The target was a MarR family transcriptional regulator from Haloferax.

Target sequence: MTPEQGGHTPLSPRAKQAFEHLQPIIDEYESGMPVTDARQQLQSADQDPDAVDELLNKGYLYEVEGRVYVT

Starting nanobody, numbered sequentially rather than by an antibody scheme: QVQLQESGGGLVQPGGSLRLSCAASGFTFSDHFMSWVRQAPGEGREWVSVILLFNGRAYYVDSVKGRFTIARDNVKNTLYLLMDSLKSDDTAVYYCAKYSGFRISLENAYWGQGTQVTVSS

Here is the predicted structure of the unmutated complex.
């Protein structure tokens, strides 16, 4: 998937739930949220931590050097 | 046959300016995240800046914010790094990097040859 398709591919229900949970938390970070913390946040919220991978693959998030940002 | 050729490095005094160029070929330039990465003597590689394809947004490591500007020219298939107010800590080999997808990490990069920037009085 190319970057110009980011955020246009529909999310699965689990990934949509995860994005809604993570987005406000990531917005509080000045330099991106560690990807491991993002997975832990989902796990702590009884969600699927692997949903981060769908968000990255579909361009709702991007990752720079282990930190995730909202696209 | 992906090729990335960096140029524009050199020796400058503190406070000086340089423009680095990265001529790209062998792929659809406009479809890929691109970044600048640097490696100072005796250190690991550090990302410097990444430019998004859509809307032209750019992100910078804190140590270069306000001094460096990344730019993309999709007509010339060239990535630029405009460096102002250079400091001795900016001394490094600067690499152009190409990524596929939304994971911009050193492990996933295709690298250019690098161009040396030396900031010294």
């Amino acid at each position: 998937m190319t970057p110009e398709q980011g955020g246009h591919t529909p999310l699965s229900p689990r990934a949509k739930q995860a994005f809604e949970h993570l987005q406000p938390i990531i917005d509080e970070y000045e330099s991106g949220m560690p990807v491991t913390d993002a997975r832990q946040q989902l796990q702590s919220a009884d969600q699927d931590p692997d949903a981060v991978d769908e968000l990255l693959n579909k361009g709702y998030l991007y990752e720079v050097e282990g930190r995730v940002y909202v696209t | 046959q992906v090729q990335l050729q960096e140029s524009g490095g050199g020796l400058v005094q503190p406070g000086g300016s340089l423009r680095l160029s990265c001529a790209a070929s062998g792929f659809t330039f406009s479809d890929h995240f691109m970044s600048w990465v640097r490696q100072a003597p005796g250190e690991g590689r550090e990302w410097v800046s990444v430019i998004l394809l859509f809307n032209g947004r750019a992100y910078y490591v804190d140590s270069v914010k306000g001094r460096f500007t990344i730019a993309r020219d999709n007509v010339k298939n060239t990535l630029y790094l405009l460096m102002d107010s250079l400091k001795s800590d900016d001394t490094a080999v600067y690499y152009c990097a190409k990524y596929s997808g939304f994971r911009i990490s050193l492990e996933n990069a295709y690298w250019g040859q690098g161009t040396q920037v030396t900031v010294s009085s």

All structures, and the effect of every substitution on binding, were computed predictions rather than measurements.

The first round introduced H32Y+F33N into CDR1 of the binder, where His32 had grazed the target's Pro3 and Phe33 had rested against it. On a first assessment, the pair was predicted to hurt binding, and the starting design remained the baseline. The variant could not be placed reliably on the target. Loss of the nonpolar ring at position 33 may have contributed, but the two substitutions were not separated.

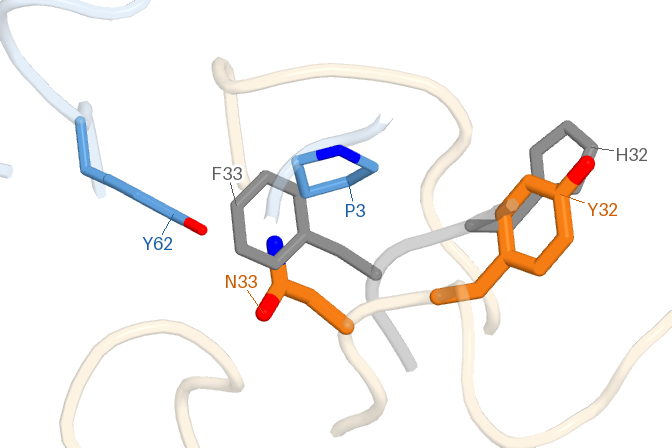
H32Y+F33N is shown near target Pro3 and Tyr62, with old side chains in gray, new ones in orange and target residues in blue. The close-ups each come from a single predicted structure, whose polar contacts are dashed; the description keeps to bonds found in a majority of the models.

Round two made F102T+S105R in CDR3. Binder Phe102 had lain against target Met1, Thr2, Pro3, Gly6, Gly59 and Tyr62 and shared a backbone hydrogen bond with Glu63, while binder Ser105 had only brushed target Glu65. The computed verdict was neutral, and the pair was not kept. Thr102 retained the Tyr62 and Glu63 contacts and hydrogen-bonded to the backbone of target Leu56, and Arg105 formed a salt bridge with Glu63. However, the binder shifted, and its Phe33 and Leu53 left Pro3, so gains and losses may have cancelled.

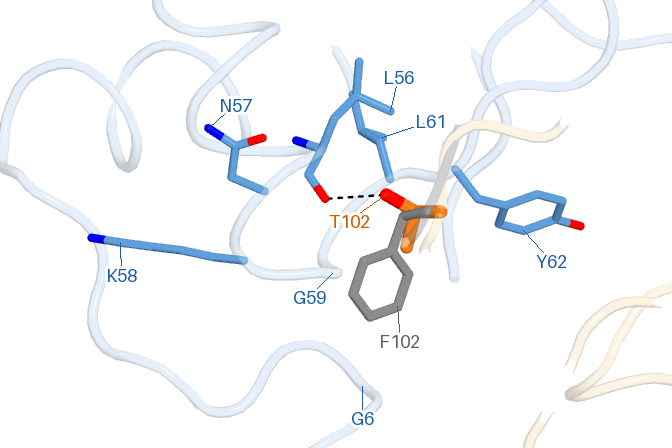
F102T is shown with target residues including Gly6, Leu56, Gly59 and Tyr62.

Round three tested G101L, at a binder glycine in marginal contact with target Pro3. This substitution within CDR3 disfavored predicted binding and was dropped. No dependable bound arrangement emerged, possibly because the loop needed the small size or backbone freedom of glycine.

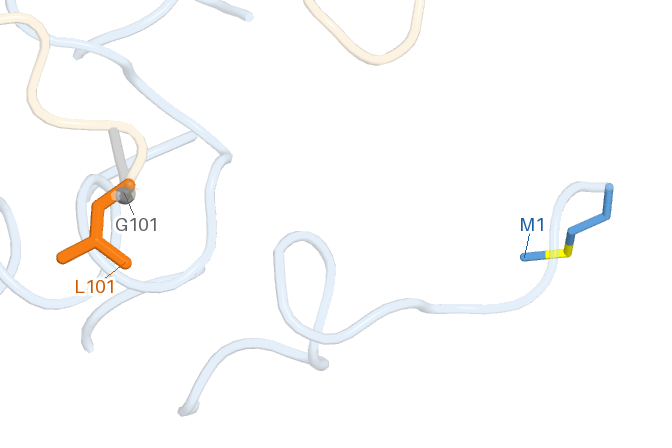
G101L is shown with target Met1.

Round four applied S105R alone, replacing the binder serine that lightly touched target Glu65. With this substitution, modelled binding got better, and the variant became the baseline. Arg105 formed a salt bridge with target Glu63, probably profiting from a long, positively charged side chain beside an acidic strand. The result also suggested that F102T had offset this benefit in round two.

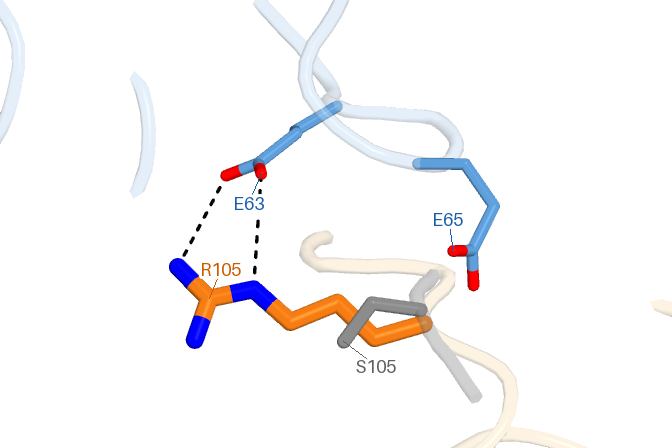
S105R is shown with target Glu63 and Glu65.

Round five combined F102G+R105S. In the baseline, binder Phe102 contacted target Met1, Pro3, Gly6, Gly59 and Tyr62, and both its backbone and the Arg105 side chain engaged target Glu63. The pair amounted to a downgrade in predicted binding and was set aside. The binder's position became uncertain, plausibly because ring packing and a salt bridge had been removed together.

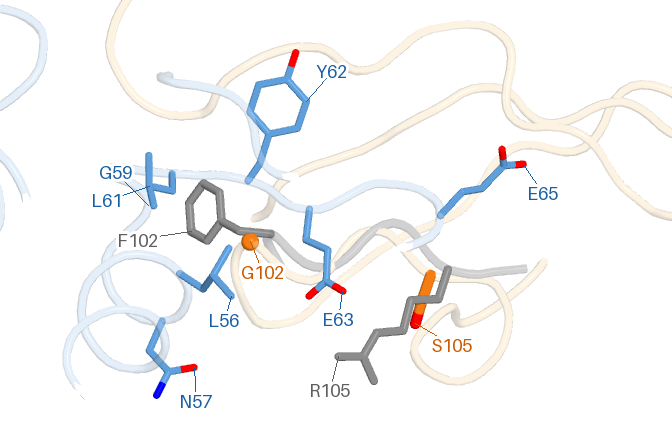
F102G+R105S is shown with target residues including Gly59, Tyr62, Glu63 and Glu65.

Round six isolated F102G, removing the ring that lay between the target's N-terminal segment and Tyr62 while leaving binder Arg105 in place. Computed binding deteriorated relative to the baseline, so Phe102 stayed. Again no well-defined complex was obtained, which implied that the arginine could not make up for the missing ring.

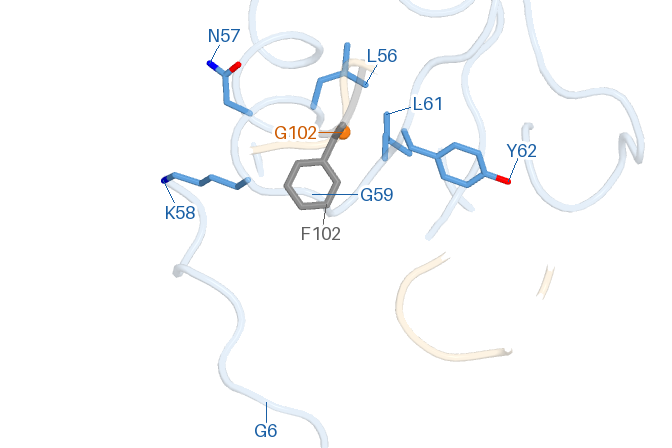
F102G is shown with target residues including Gly6, Leu56, Gly59 and Tyr62.

Round seven tried F102L, exchanging the same ring, with its contacts to target Pro3, Gly59 and Tyr62, for an aliphatic side chain. In the prediction, this appeared to hurt binding severely, and it was rejected. The variant lacked a credible placement. Hydrophobicity alone was apparently insufficient, and a branched side chain may have fitted poorly in a space suited to a flat ring.

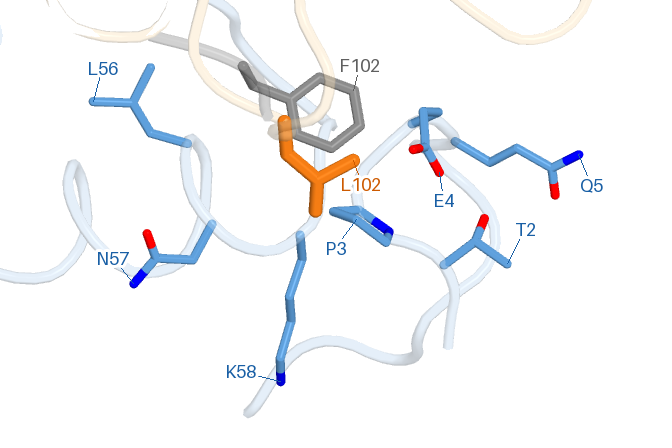
F102L is shown with target Thr2 to Gln5 and Leu56 to Lys58.

Round eight made R103Y. Binder Arg103 had engaged a target helix through a salt bridge with Asp53, packing against Leu56 and a hydrogen bond to Asn57. The verdict was a large predicted loss, and arginine was retained. The complex was no longer modelled with confidence, most likely because tyrosine supplied neither the positive charge nor the flexible reach those contacts required.

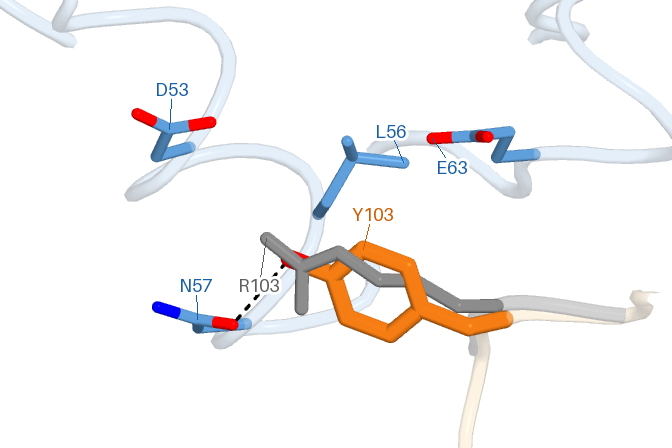
R103Y is shown with target Asp53, Leu56, Asn57 and Glu63.

Round nine examined L106E, at a binder leucine that leaned on target Glu65 and hydrogen-bonded to it through the main chain. Glutamate in this part of the binding region was predicted to disfavor binding and was not adopted. Its contacts could not be established, but repulsion from Glu65 was a reasonable explanation.

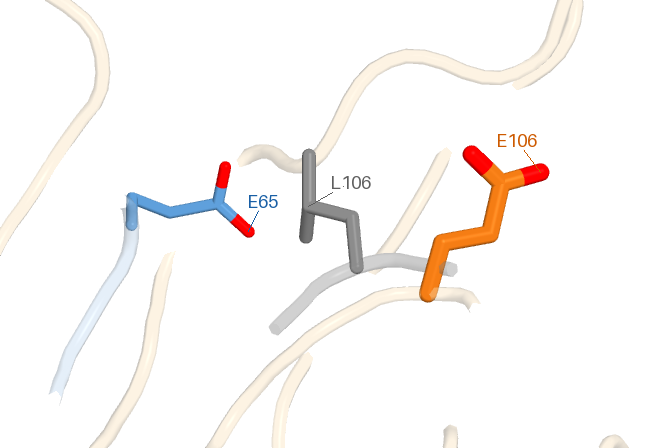
L106E is shown with target Glu65.

Round ten returned to CDR1 with F33H, at a binder phenylalanine that now sat against target Tyr62. Here, expected binding got worse, and the baseline was unchanged. His33 made no persistent contact with the target, suggesting that a smaller, more polar ring was a poorer partner for the tyrosine.

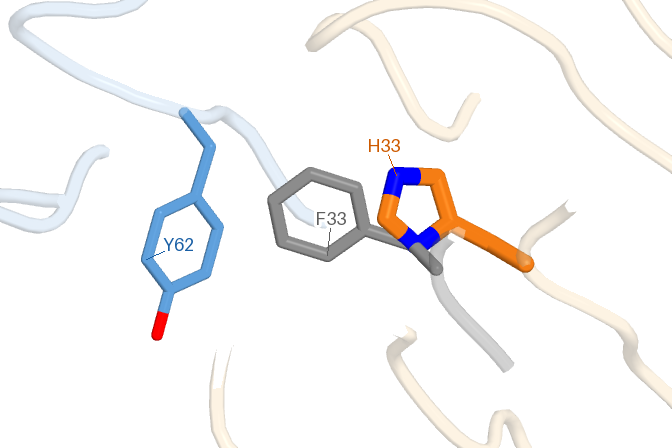
F33H is shown with target Tyr62.

Round eleven introduced I104F. Binder Ile104 had formed backbone hydrogen bonds with target Glu63 and Glu65 and nestled against Glu63 and Val64. The substitution was best read as a major downgrade in predicted binding and was discarded. No trustworthy binding mode remained. Isoleucine favors an extended backbone, and the bulkier ring may have disturbed the close pairing with the target strand.

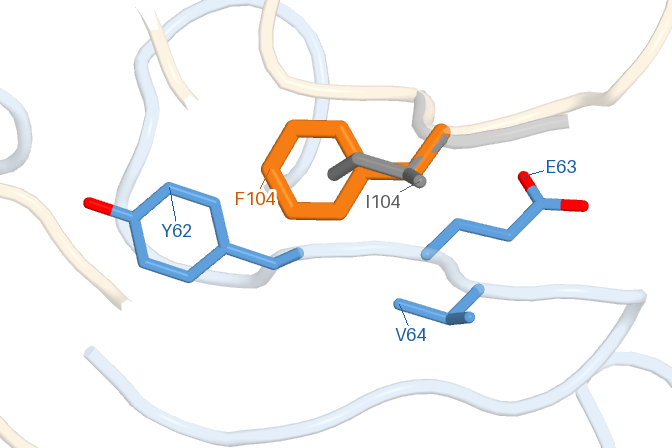
I104F is shown with target Tyr62, Glu63 and Val64.

Round twelve tested F33E, again replacing the CDR1 ring that touched target Tyr62. Modelled binding deteriorated sharply against the baseline, and Phe33 was kept. The binder found no settled position. A charged side chain probably suited this aromatic contact even less than histidine had, particularly on an already acidic surface.

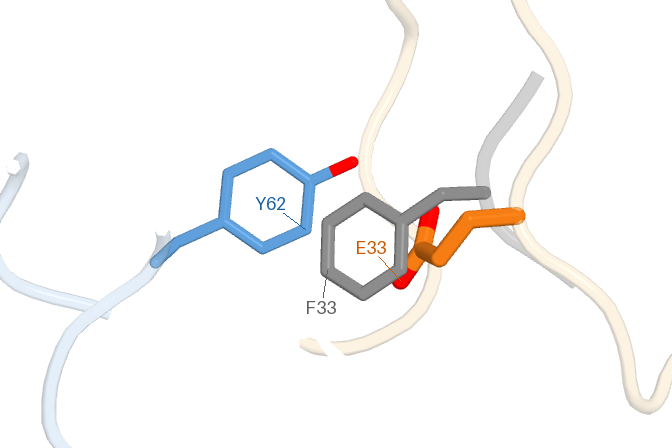
F33E is shown with target Tyr62.

Round thirteen paired Y59V+F102Y. Binder Tyr59, in CDR2, had hydrogen-bonded to target Tyr62 and lain against Tyr62 and Tyr69, while binder Phe102 spanned the target's N-terminal segment, Gly59 and Tyr62. On assessment, the pair seemed to help predicted binding, and both substitutions entered the baseline. Val59 kept only the Tyr69 contact. Tyr102 touched target Glu4, Gly6, Gly59 and Tyr62, preserved the backbone bond to Glu63 and added a hydrogen bond to the backbone of Gly6. Elsewhere, binder Leu53 and Phe54 left target Pro3, and binder Asp31 was no longer close to the like charge of target Glu4. The new hydrogen bond and reduced repulsion may both have helped, but neither substitution could be credited alone.

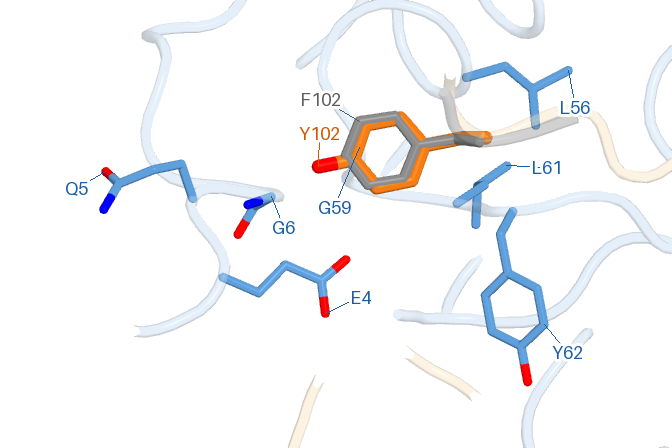
F102Y is shown with target residues including Glu4, Gly6, Gly59 and Tyr62.

Round fourteen made Y102I, replacing the binder tyrosine that bonded to target Gly6 and contacted Glu4, Gly59 and Tyr62. The computed verdict was a heavy loss, and Tyr102 remained. As with leucine, the complex could not be defined reliably, strengthening the inference that branched aliphatic side chains were poor replacements for a ring here.

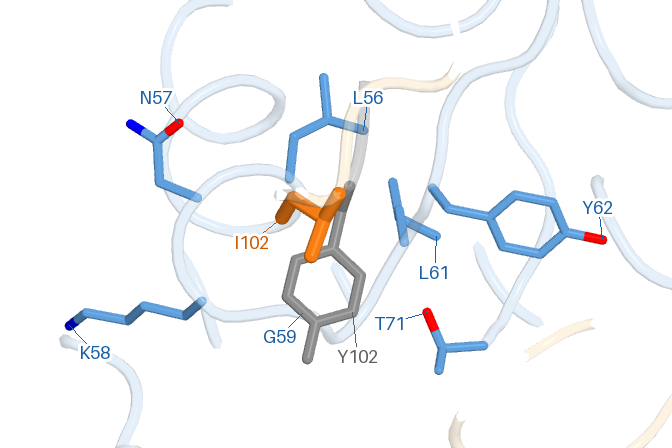
Y102I is shown with target residues including Leu56, Gly59, Tyr62 and Thr71.

Round fifteen examined F54P, at a binder phenylalanine resting on target Thr71. Proline within CDR2 disfavored modelled binding and was not carried forward. Pro54 had no lasting target contact, although binder Leu53 and Tyr102 picked up target Pro3 and Met1, respectively. These additions apparently did not compensate for the lost ring, or for any strain that proline imposed on the loop.

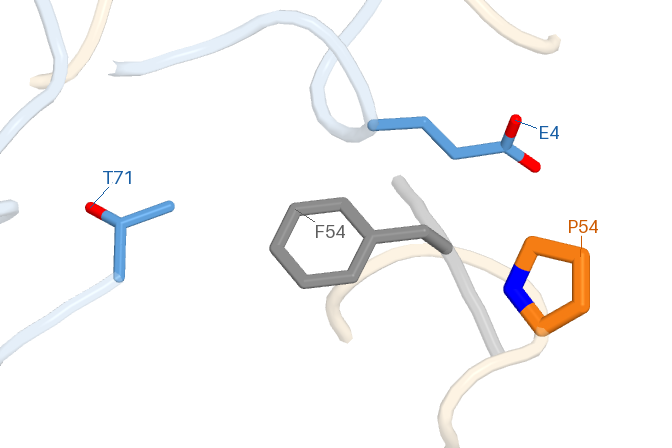
F54P is shown with target Glu4 and Thr71.

Round sixteen combined Y102G+R105S, removing the binder ring that met target Glu4, Gly6, Gly59 and Tyr62 along with the arginine paired with target Glu63. For this combination, predicted binding got worse, and the baseline stood. Gly102 made backbone hydrogen bonds with target Leu56 and Glu63, whereas Ser105 had no stable partner. The binder moved, bringing its Phe33 onto target Gly59 and Thr71 and its Phe54 onto target His8. Binder Val50 and Val59 lost target Val64 and Tyr69, respectively, and binder Ile104 lost its backbone bond to target Glu65. Together, the two removed side chains seemed to have helped keep the binder aligned on the strand.

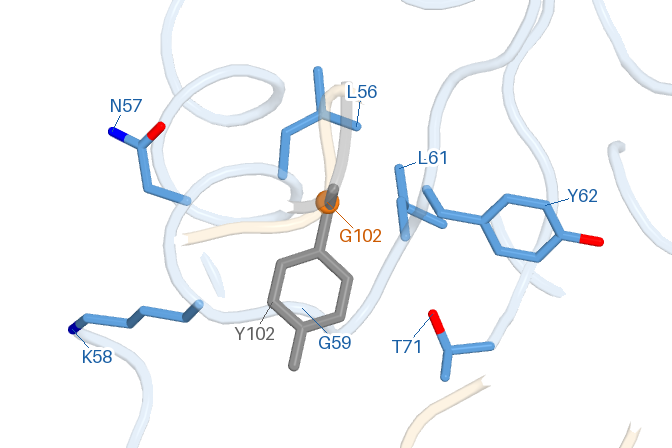
Y102G is shown with target residues including Leu56, Gly59, Tyr62 and Thr71.

Round seventeen tested L52N, at a CDR2 leucine that lay against target Tyr62. The substitution represented an upgrade in predicted binding and was adopted. Asn52 only skimmed target Tyr62, Val70 and Thr71, so the contacts did not explain the improvement.

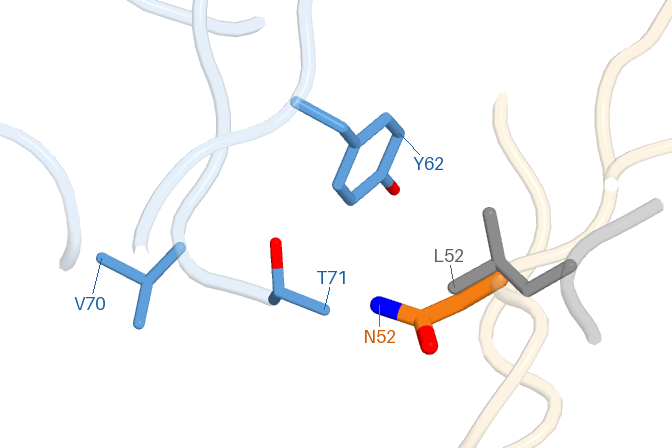
L52N is shown with target Tyr62, Val70 and Thr71.

The best design overall carried L52N+Y59V+F102Y+S105R. It ranked far above the starting nanobody in predicted binding, and its interface was modelled with confidence.

Its sequence was: QVQLQESGGGLVQPGGSLRLSCAASGFTFSDHFMSWVRQAPGEGREWVSVINLFNGRAVYVDSVKGRFTIARDNVKNTLYLLMDSLKSDDTAVYYCAKYSGYRIRLENAYWGQGTQVTVSS

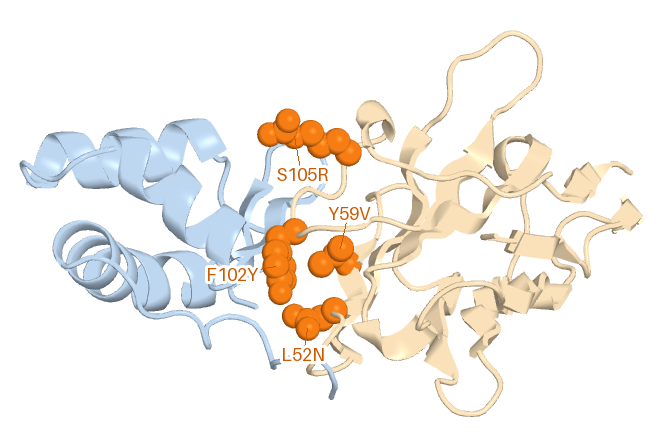
The whole final complex is shown with the target in pale blue, the binder in pale orange and the side chains that differ from the start as orange spheres.

Taken together, the predictions favored a binder whose CDR3 paired with the target backbone at Glu63 and Glu65. Binder position 102 did best with an aromatic ring against target Gly59 and Tyr62, and position 104 with isoleucine against target Val64. Arginines at binder positions 103 and 105 met the negative charges of target Asp53 and Glu63, respectively, while the flanking binder residues Gly101 and Leu106 were preferred to the alternatives tried.

Around this core, the favored design placed largely nonpolar side chains: its Phe33 on target Tyr62, its Trp47 and Val50 on target Val64, its Val59 on target Tyr69, and its Phe54 on target Glu4 to Gly6 and Thr71. Binder Lys65 added a hydrogen bond to target Ser31, and asparagine was preferred to leucine at binder position 52. In the binder, the predictions argued against glutamate at 33 or 106, histidine at 33, proline at 54, added bulk at 101 or 104, loss of either CDR3 arginine, and glycine or, especially, leucine or isoleucine in place of the ring at 102.